The target was the bacterial protein Pathogenicity locus.

Target sequence (residues cited without a prefix): MFFMKALEKHKTFTQIPTIGPSLAQDLIDLGFIDIHQLKGKDPQKLYDQFCKLKKQKVDRCVLYAFRLVVYFASHKKKDPKKLKWWAFKD

Starting antibody Fv (heavy chain H: and light chain L:, each numbered sequentially): VH: EVQLQQSGPELEKPGASVKISCMASGYTFTIYPMNWVKQSNGKSLEWIGNILSFNDNIRYNQKFKDKATLTVDKSSSTAYMQLKSLTSEDSAVYYCARDLGPNIFDIVMEYWGQGTSVTVSS VL: DIVMTQSPATLSVTPGDRVSLSCRASQSVRNFLHWYQQKSHESPRLLIKYASQTGIPSRFSGSGSGSDFTLSINSVEPEDVGVYYCQNGYSLTTTFGSGTKLEIK

A model of the two together, with the target as the first chain:
């Protein structure tokens, strides 16, 4: 029961290609429970908050993933070429 | 079917370097991270790092950062791990292992190579 | 690093026994805990992912969350001999337990 409930909480985020349960939990820990809450957020600020939460500088790929999640939340029509975190590399 | 075929056993002298290969087939090589794992006889498994060959995104366990170098050859779908400045502590079986999916931070090793034995002589 | 502590180090059993293997994390890993089986002269094999699943074969199951986890085998068979490892899969790096060796009396 515990396992199934945790994975169901993750679904709003794991619907995004290349976003898995681990990063979905990180978004929940940052206070997000629904994808719509990410609309218009600044990915760099999310990344900085995440590094503060983890008390270390996290892999830059997490910033790319935050860019993807904000893009996904902010667009009704999504470019298939952008539905992967590495598409948001500097 | 997914297959990971590693290079054969290595016998080396202290101070030398060795490069182990892992040839992948049966999936889109570039979008799944490839992990490397060390197993010393009678000891626990240790994660060395992984590489995502799409853009050469590489992560290392801090313990192995100065020992191992991870690379890929996209044209042959082959991952490599080089170990430098070999000592007897580097004698182990080394595995390549593919992640369950191309998800960031979800390190779940679904497919494993057969292992490569490295022996560092006295 | 999160330290993964497995117990017992060795478990000797009779076929048909119900057994439990323990894995304890030094801090919470939520449900990001995975189990691997390694038989003699073989590579590790993913057995259970995300802590609490029925495995394949179904006599294997995982339970627990947070920092205390159990791998259960409800009726041990001779082919289950091997070493069982838990892995922390939630973190910037991953760590393995030292393993529990399962053997037949």
């Amino acid at each position: 029961m515990f396992f199934m409930k945790a994975l169901e909480k993750h679904k709003t985020f794991t619907q995004i290609p290349t976003i898995g349960p681990s990063l979905a939990q990180d978004l929940i820990d940052l206070g997000f429970i629904d994808i719509h809450q990410l609309k218009g957020k600044d990915p760099q600020k999310l990344y900085d908050q995440f590094c503060k939460l983890k008390k270390q500088k996290v892999d830059r790929c997490v910033l790319y993933a935050f860019r993807l999640v904000v893009y996904f939340a902010s667009h009704k029509k999504k470019d298939p070429k952008k539905l992967k975190w590495w598409a948001f590399k500097d | 079917e997914v297959q990971l075929q590693q290079s054969g056993p290595e016998l080396e002298k202290p101070g030398a370097s060795v490069k182990i290969s892992c040839m992948a087939s049966g999936y889109t090589f570039t979008i799944y991270p490839m992990n490397w794992v060390k197993q010393s006889n009678g000891k626990s498994l240790e994660w060395i790092g992984n590489i995502l060959s799409f853009n050469d995104n590489i992560r290392y366990n801090q313990k192995f950062k100065d020992k191992a170098t991870l690379t890929v050859d996209k044209s042959s779908s082959t991952a490599y791990m080089q170990l430098k400045s070999l000592t007897s502590e580097d004698s182990a079986v080394y595995y390549c292992a593919r992640d369950l999916g191309p998800n960031i931070f979800d390190i779940v090793m679904e497919y494993w190579g057969q292992g490569t034995s490295v022996t560092v002589s006295s | 690093d999160i330290v993964m502590t497995q117990s017992p180090a060795t478990l000797s059993v009779t076929p048909g026994d119900r057994v439990s293997l323990s894995c304890r994390a030094s801090q919470s890993v939520r449900n990001f805990l995975h189990w691997y089986q390694q038989k003699s002269h073989e590579s590790p094999r993913l057995l259970i992912k995300y802590a609490s699943q029925t495995g394949i074969p179904s006599r294997f199951s995982g339970s627990g969350s947070g920092s205390d986890f159990t791998l259960s085998i409800n009726s041990v068979e001779p082919e289950d001999v091997g070493v069982y490892y838990c892995q922390n899969g939630y973190s910037l790096t991953t760590t393995f337990g030292s393993g529990t060796k399962l053997e037949i009396k």

All structures and binding outcomes described here were predicted by computation rather than measured.

## Trial 1: H:P33Y

The H:P33Y variant's predicted affinity for the target was essentially maintained. H:P33, in CDR-H1, had made no consistent target contact, and the larger tyrosine only grazed W85, apparently too lightly to help. H:F105 also lost its packing against D59. The starting design remained the template, the best design so far and the basis for further mutation.

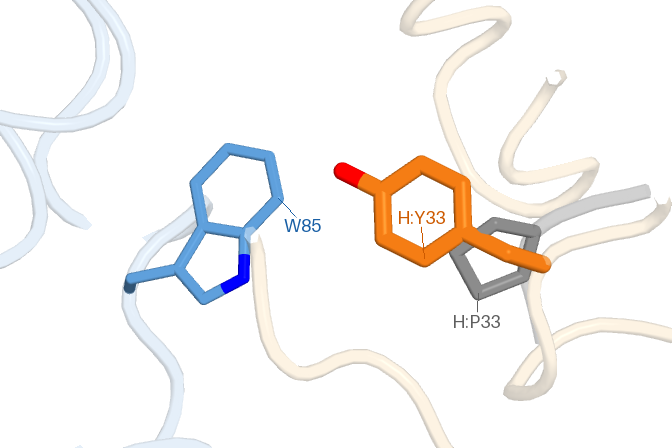
H:P33Y beside W85, with the old side chain in gray, the new one in orange and the target in blue. Throughout, dashed lines are the polar contacts of just the one model drawn; only those that persist from model to model count as bonds in the text.

## Trial 2: H:F54I, H:D106N

The binder was altered by H:F54I and H:D106N, and its predicted grip loosened greatly. In the template, H:F54 of CDR-H2 lay against W86, while H:D106 of CDR-H3 touched G20 and hydrogen-bonded to the S22 backbone. The variant could not be placed reliably on the target. Losing either the aromatic ring or the charged hydrogen-bond acceptor may have been responsible.

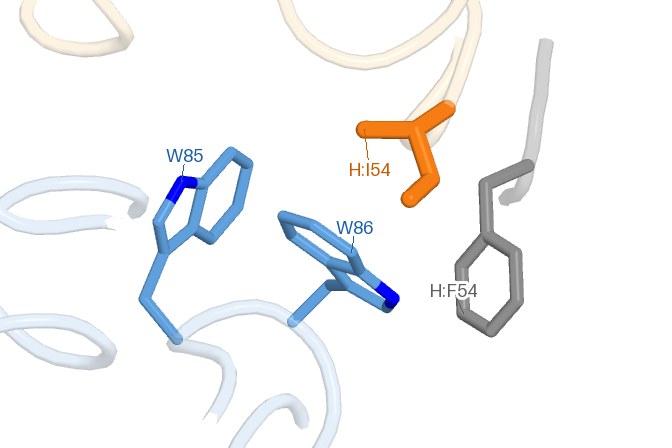
H:F54I with target residues W85 and W86.

## Trial 3: H:D106K, L:F32S

Built from the template, the H:D106K and L:F32S variant was predicted to be much the weaker binder. Its binding mode was uncertain. Lysine reversed the charge beside S22 and could not accept a backbone hydrogen bond, while serine removed the CDR-L1 ring that had covered P21, S22 and Q25. Either change could have disrupted this patch.

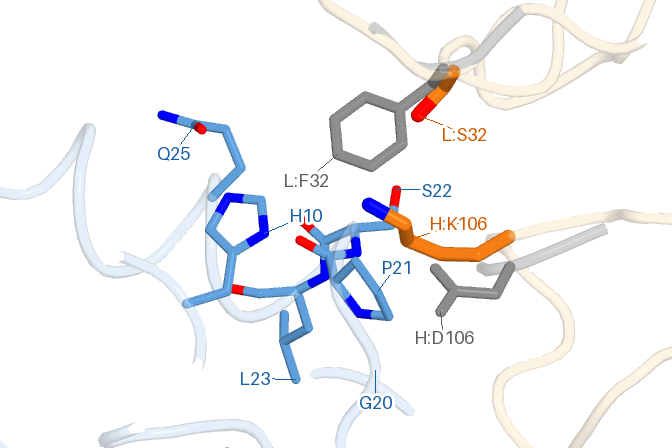
H:D106K and L:F32S superimposed on the template pose, near H10, G20, P21, S22, L23 and Q25.

## Trial 4: H:I104E

Given H:I104E, the variant was expected to fall far short of the template in binding. H:I104, in CDR-H3, had rested against L23 and C61, and no dependable complex emerged with glutamate. The likely cause was the cost of stripping water from a carboxylate to place it among nonpolar side chains.

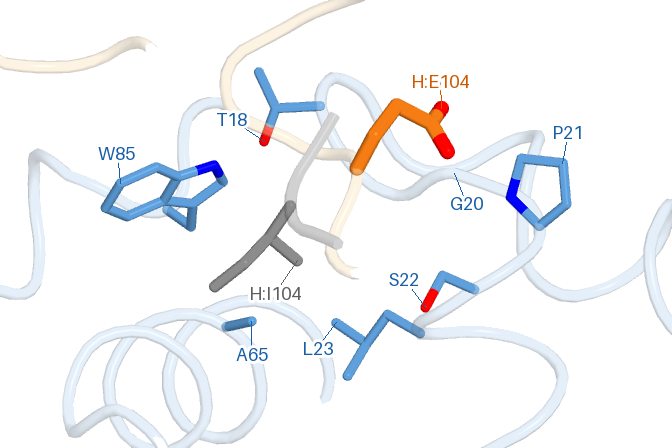
H:I104E among target residues including L23, A65 and W85.

## Trial 5: H:L100K, L:N31S, L:T93P

With H:L100K, L:N31S and L:T93P, predicted affinity decreased sharply. The variant had no well-defined placement, and the earlier contacts did not explain why: L:N31 of CDR-L1 had only brushed F3 and A6, while H:L100 of CDR-H3 and L:T93 of CDR-L3 had no stable target partners. The new charge or the proline may have disturbed loop shape.

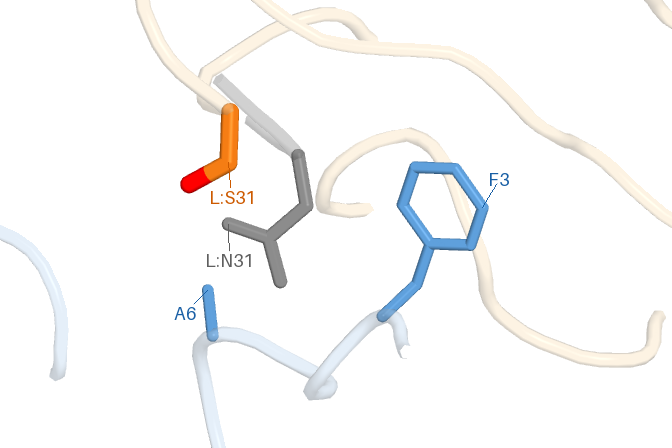
L:N31S with target residues F3 and A6.

## Trial 6: H:N103F

The binder received H:N103F, which tightened its modelled grip. The CDR-H3 asparagine had packed against T18 and G20; phenylalanine kept both and added I19, suggesting that a broad ring covered this target loop better than a small amide. Nearby, H:F105 exchanged contact with D59 for contact with F50. This variant became the template.

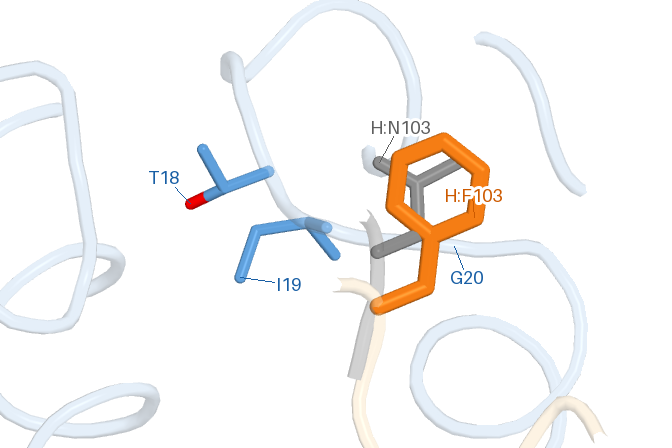
H:N103F beside T18, I19 and G20.

## Trial 7: H:F54Y, H:P102T, L:F32Y

A variant carrying H:F54Y, H:P102T and L:F32Y was computed to bind far more weakly than the template. H:F54 had contacted W85, W86 and K89, and L:F32 had contacted H10, P21, S22 and Q25. In CDR-H3, H:P102 had packed against W86 and hydrogen-bonded to W85 through its backbone. No reliable pose was found. The added hydroxyls may have crowded their sites, or losing proline may have relaxed the loop.

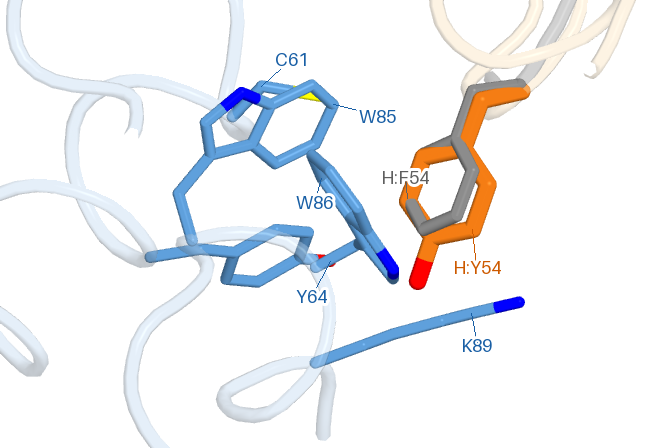
H:F54Y overlaid on the template pose, with C61, Y64, W85, W86 and K89.

## Trial 8: H:N55S, H:N57S, H:F105Y

Given H:N55S, H:N57S and H:F105Y, the variant was expected to surpass the template in binding. In CDR-H2, H:S55 gave up a hydrogen bond to D59 and most contact with C61, whereas H:S57 preserved its bond to D59. H:L52 now reached C61, perhaps because the smaller serines left room. In CDR-H3, H:Y105 retained F50 and V62 but not V58. No mutation could be credited individually, and all three entered the template.

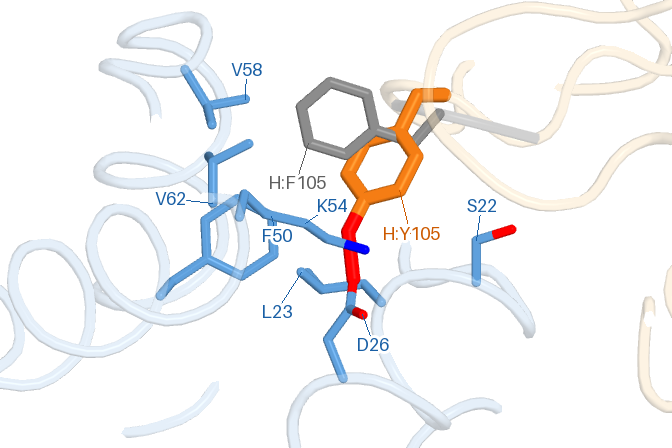
H:F105Y among target residues including D26, F50, V58 and V62.

## Trial 9: H:P102Y, H:I104L

The computed affinity of the H:P102Y and H:I104L variant decreased greatly. H:Y102 still met T18 and W86 and kept the backbone hydrogen bond to W85, while H:L104, like isoleucine, touched C61, V62 and W85. These unchanged contacts offered no explanation, although proline's rigidity or isoleucine's branching may have supported the CDR-H3 conformation.

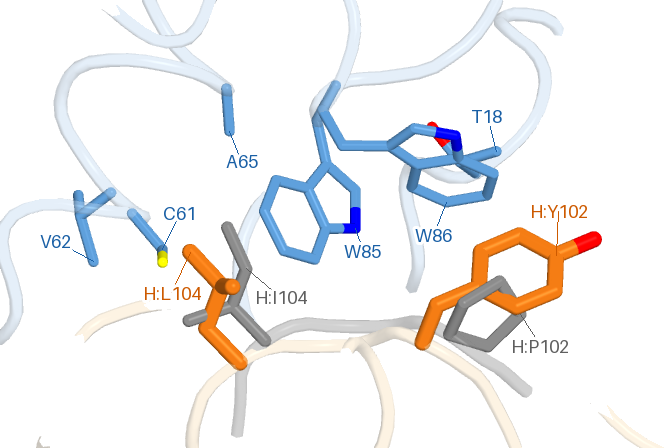
H:P102Y and H:I104L with T18, C61, V62, A65, W85 and W86.

## Trial 10: L:F32S

The binder was altered by L:F32S alone, and its predicted hold became much looser. Phenylalanine had spanned H10, P21, S22 and Q25, whereas serine scarcely reached S22. A new contact between H:Y105 and L23 did not compensate, suggesting that this helical surface needed the coverage of a large nonpolar side chain.

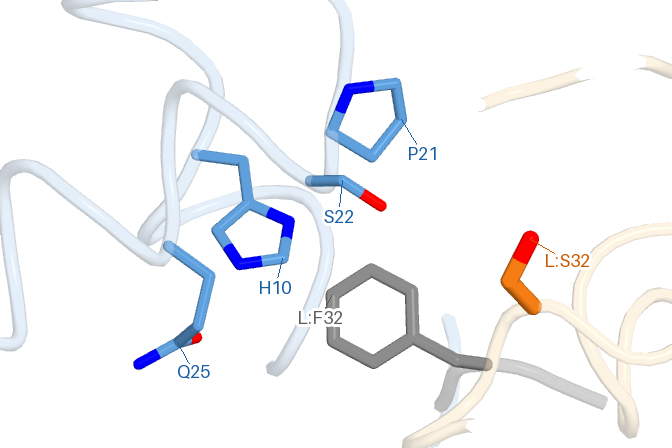
L:F32S facing H10, P21, S22 and Q25.

## Trial 11: L:Y50D, L:S52D

The L:Y50D and L:S52D variant, built from the template, was the weaker predicted binder. In CDR-L2, L:Y50 had leaned on L7 and P21, but aspartate kept only marginal contact with P21. Neither L:S52 nor L:D52 engaged the target consistently. Lost nonpolar packing was a plausible cause, though the added negative charge could also have contributed.

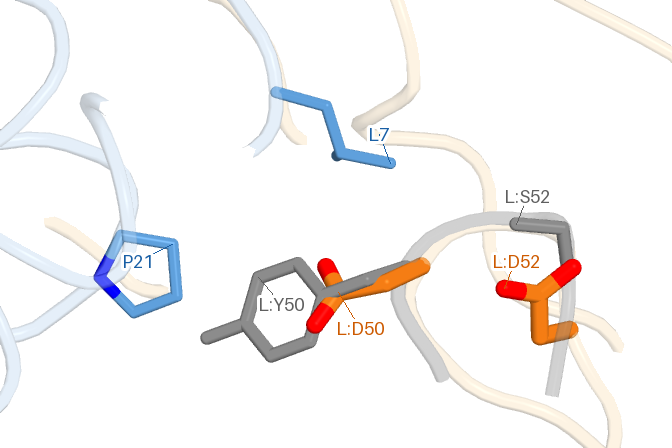
L:Y50D and L:S52D with target residues L7 and P21.

## Trial 12: L:Y50L

With L:Y50L, the variant was expected to roughly equal the template in binding. Leucine lost L7 but stayed against P21, implying that nonpolar contact with the proline sufficed and that an aromatic ring was optional here. The mutation was not carried forward.

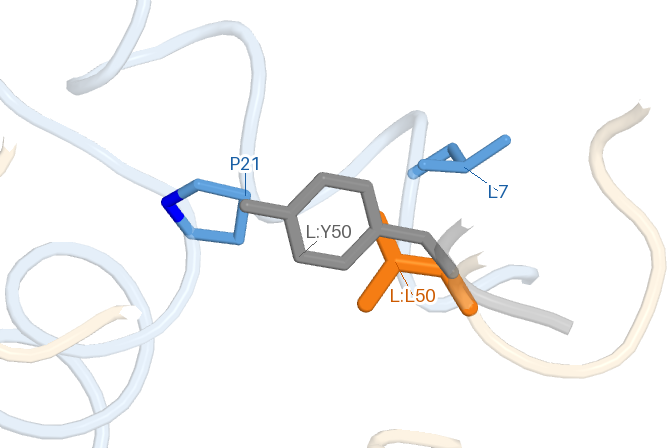
L:Y50L beside target residues L7 and P21.

## Trial 13: H:L52P

The H:L52P variant's modelled affinity dropped steeply. H:L52 had packed against C61 and W85, whereas proline made no lasting contact, and neighbouring H:F54 lost Y64 and K89. This spread suggested that proline both removed a hydrophobic contact and distorted CDR-H2.

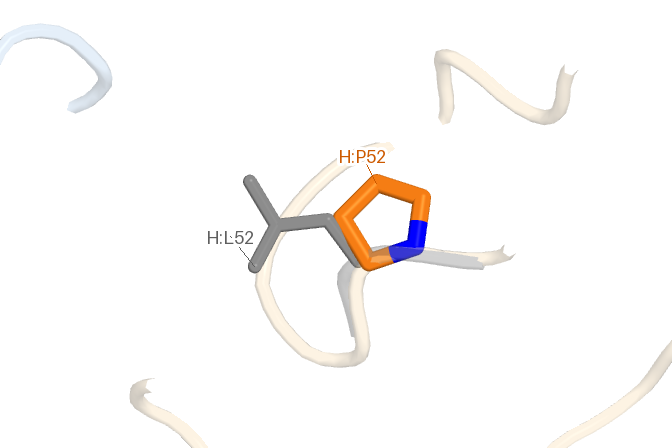
H:L52P, with the template binder superimposed on the variant's pose.

## Trial 14: H:F54Q, L:R30K

H:F54Q and L:R30K were introduced, and the binder's predicted grip loosened severely. H:F54 had lain among Y64, W85, W86 and K89, while L:R30 of CDR-L1 had contacted Q25 and formed a salt bridge with D29. The complex could not be modelled with confidence. Lysine conserved the charge, making the lost ring the likelier cause, but this trial did not separate the two.

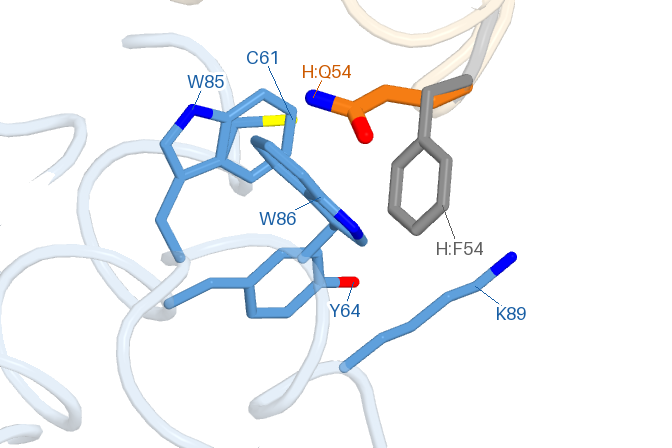
H:F54Q placed on the template pose, with C61, Y64, W85, W86 and K89.

## Trial 15: H:R59N, H:P102S, H:D106M

The variant built with H:R59N, H:P102S and H:D106M was by far a weaker predicted binder than the template. Its position on the target was unresolved. H:R59 of CDR-H2 had no persistent contact in this template, but H:D106 had hydrogen-bonded to both the backbone and side chain of S22, a role poorly suited to methionine. Serine also removed the proline ring beside T18 and W86. Either loss could have mattered.

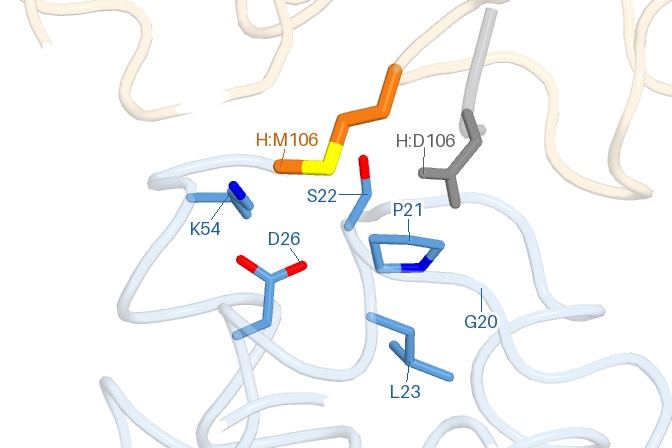
H:D106M overlaid on the template pose, near G20, P21, S22, L23, D26 and K54.

## Trial 16: H:F54S

Given H:F54S alone, the variant was expected to bind far less well than the template. Serine kept none of the ring's packing against Y64, W85, W86 and K89; the binder shifted, and H:L52 lost C61. Phenylalanine therefore appeared to anchor CDR-H2 on this aromatic patch.

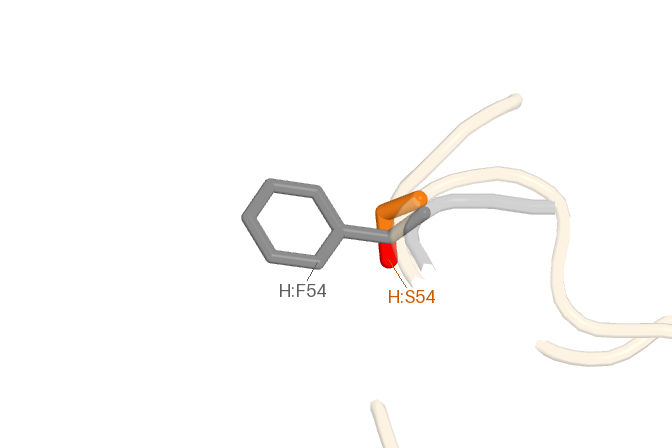
H:F54S, with the template binder overlaid on the variant's pose.

## Trial 17: H:R59K, L:N31D, L:L92N

With H:R59K, L:N31D and L:L92N, predicted affinity decreased greatly. H:K59, like the arginine, had no regular partner. L:D31 lost the packing against L7 and only skimmed A6 and K9. In CDR-L3, L:N92 replaced packing against Q56 and V58 with a hydrogen bond to Q56. H:Y105 also lost V62, and H:D106 lost G20. The scattered packing losses probably outweighed the new bond.

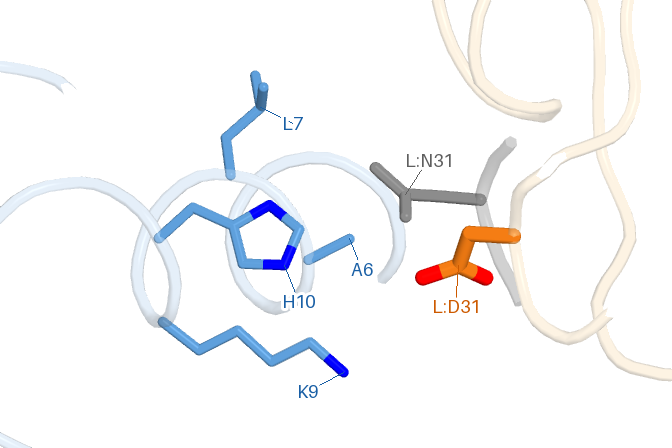
L:N31D with target residues A6, L7, K9 and H10.

## Trial 18: H:P33Y, H:F103Y

The binder was altered by H:P33Y and H:F103Y, and its predicted grip tightened. H:Y33 hydrogen-bonded to D59, where proline had offered no steady contact, and H:Y103 preserved the packing along T18, I19 and G20. H:P33Y had been neutral in trial 1, so the intervening mutations may have helped its hydroxyl reach D59, but a contribution from H:F103Y could not be excluded. Both mutations were kept.

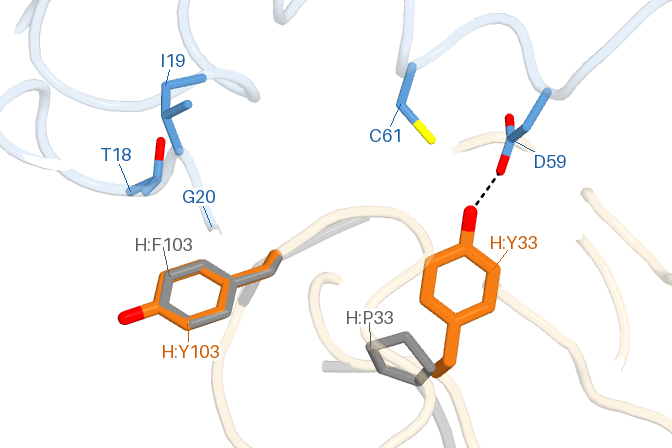
H:P33Y and H:F103Y with T18, I19, G20, D59 and C61.

## Final design

The trial 18 variant was the best overall, with a confidently modelled interface and far better predicted binding than the starting design. It carried H:P33Y, H:N55S, H:N57S, H:N103Y and H:F105Y, with the light chain unchanged.

Final sequence: VH: EVQLQQSGPELEKPGASVKISCMASGYTFTIYYMNWVKQSNGKSLEWIGNILSFSDSIRYNQKFKDKATLTVDKSSSTAYMQLKSLTSEDSAVYYCARDLGPYIYDIVMEYWGQGTSVTVSS VL: DIVMTQSPATLSVTPGDRVSLSCRASQSVRNFLHWYQQKSHESPRLLIKYASQTGIPSRFSGSGSGSDFTLSINSVEPEDVGVYYCQNGYSLTTTFGSGTKLEIK

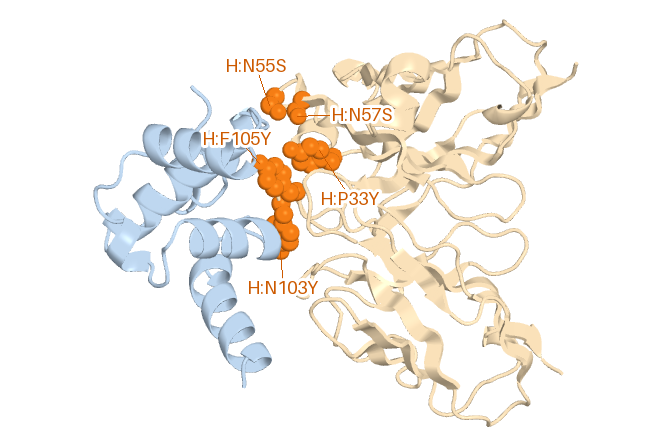
The final complex, with the target in pale blue, the binder in pale orange and side chains differing from the start as orange spheres.

## Preferences of the target

The predictions favored an interface carried by aromatic and hydrophobic side chains: H:F54 against Y64, W85, W86 and K89, supported by H:L52; H:I104 against C61, V62 and W85; and L:F32 across H10, P21, S22 and Q25. An aromatic ring at H:103, covering T18 to G20, gave the only gain traced to a single mutation. H:Y105 added packing around F50 and V62, and L:50 accepted tyrosine or leucine against P21.

The favored polar residues had specific partners: H:Y33, H:S55 and H:S57 hydrogen-bonded to D59 in the final model, H:D106 bonded to S22, and L:R30 paired with D29. Support for these, and for retaining H:P102, came only from contacts and combined mutations.

The predictions disfavored serine at H:54 or L:32, glutamate at H:104 and proline at H:52, each very costly alone, as well as paired aspartates in CDR-L2. Every variant that replaced H:F54, H:P102, H:I104, H:D106 or L:F32 was predicted to bind far more weakly, even when it kept the same contacts.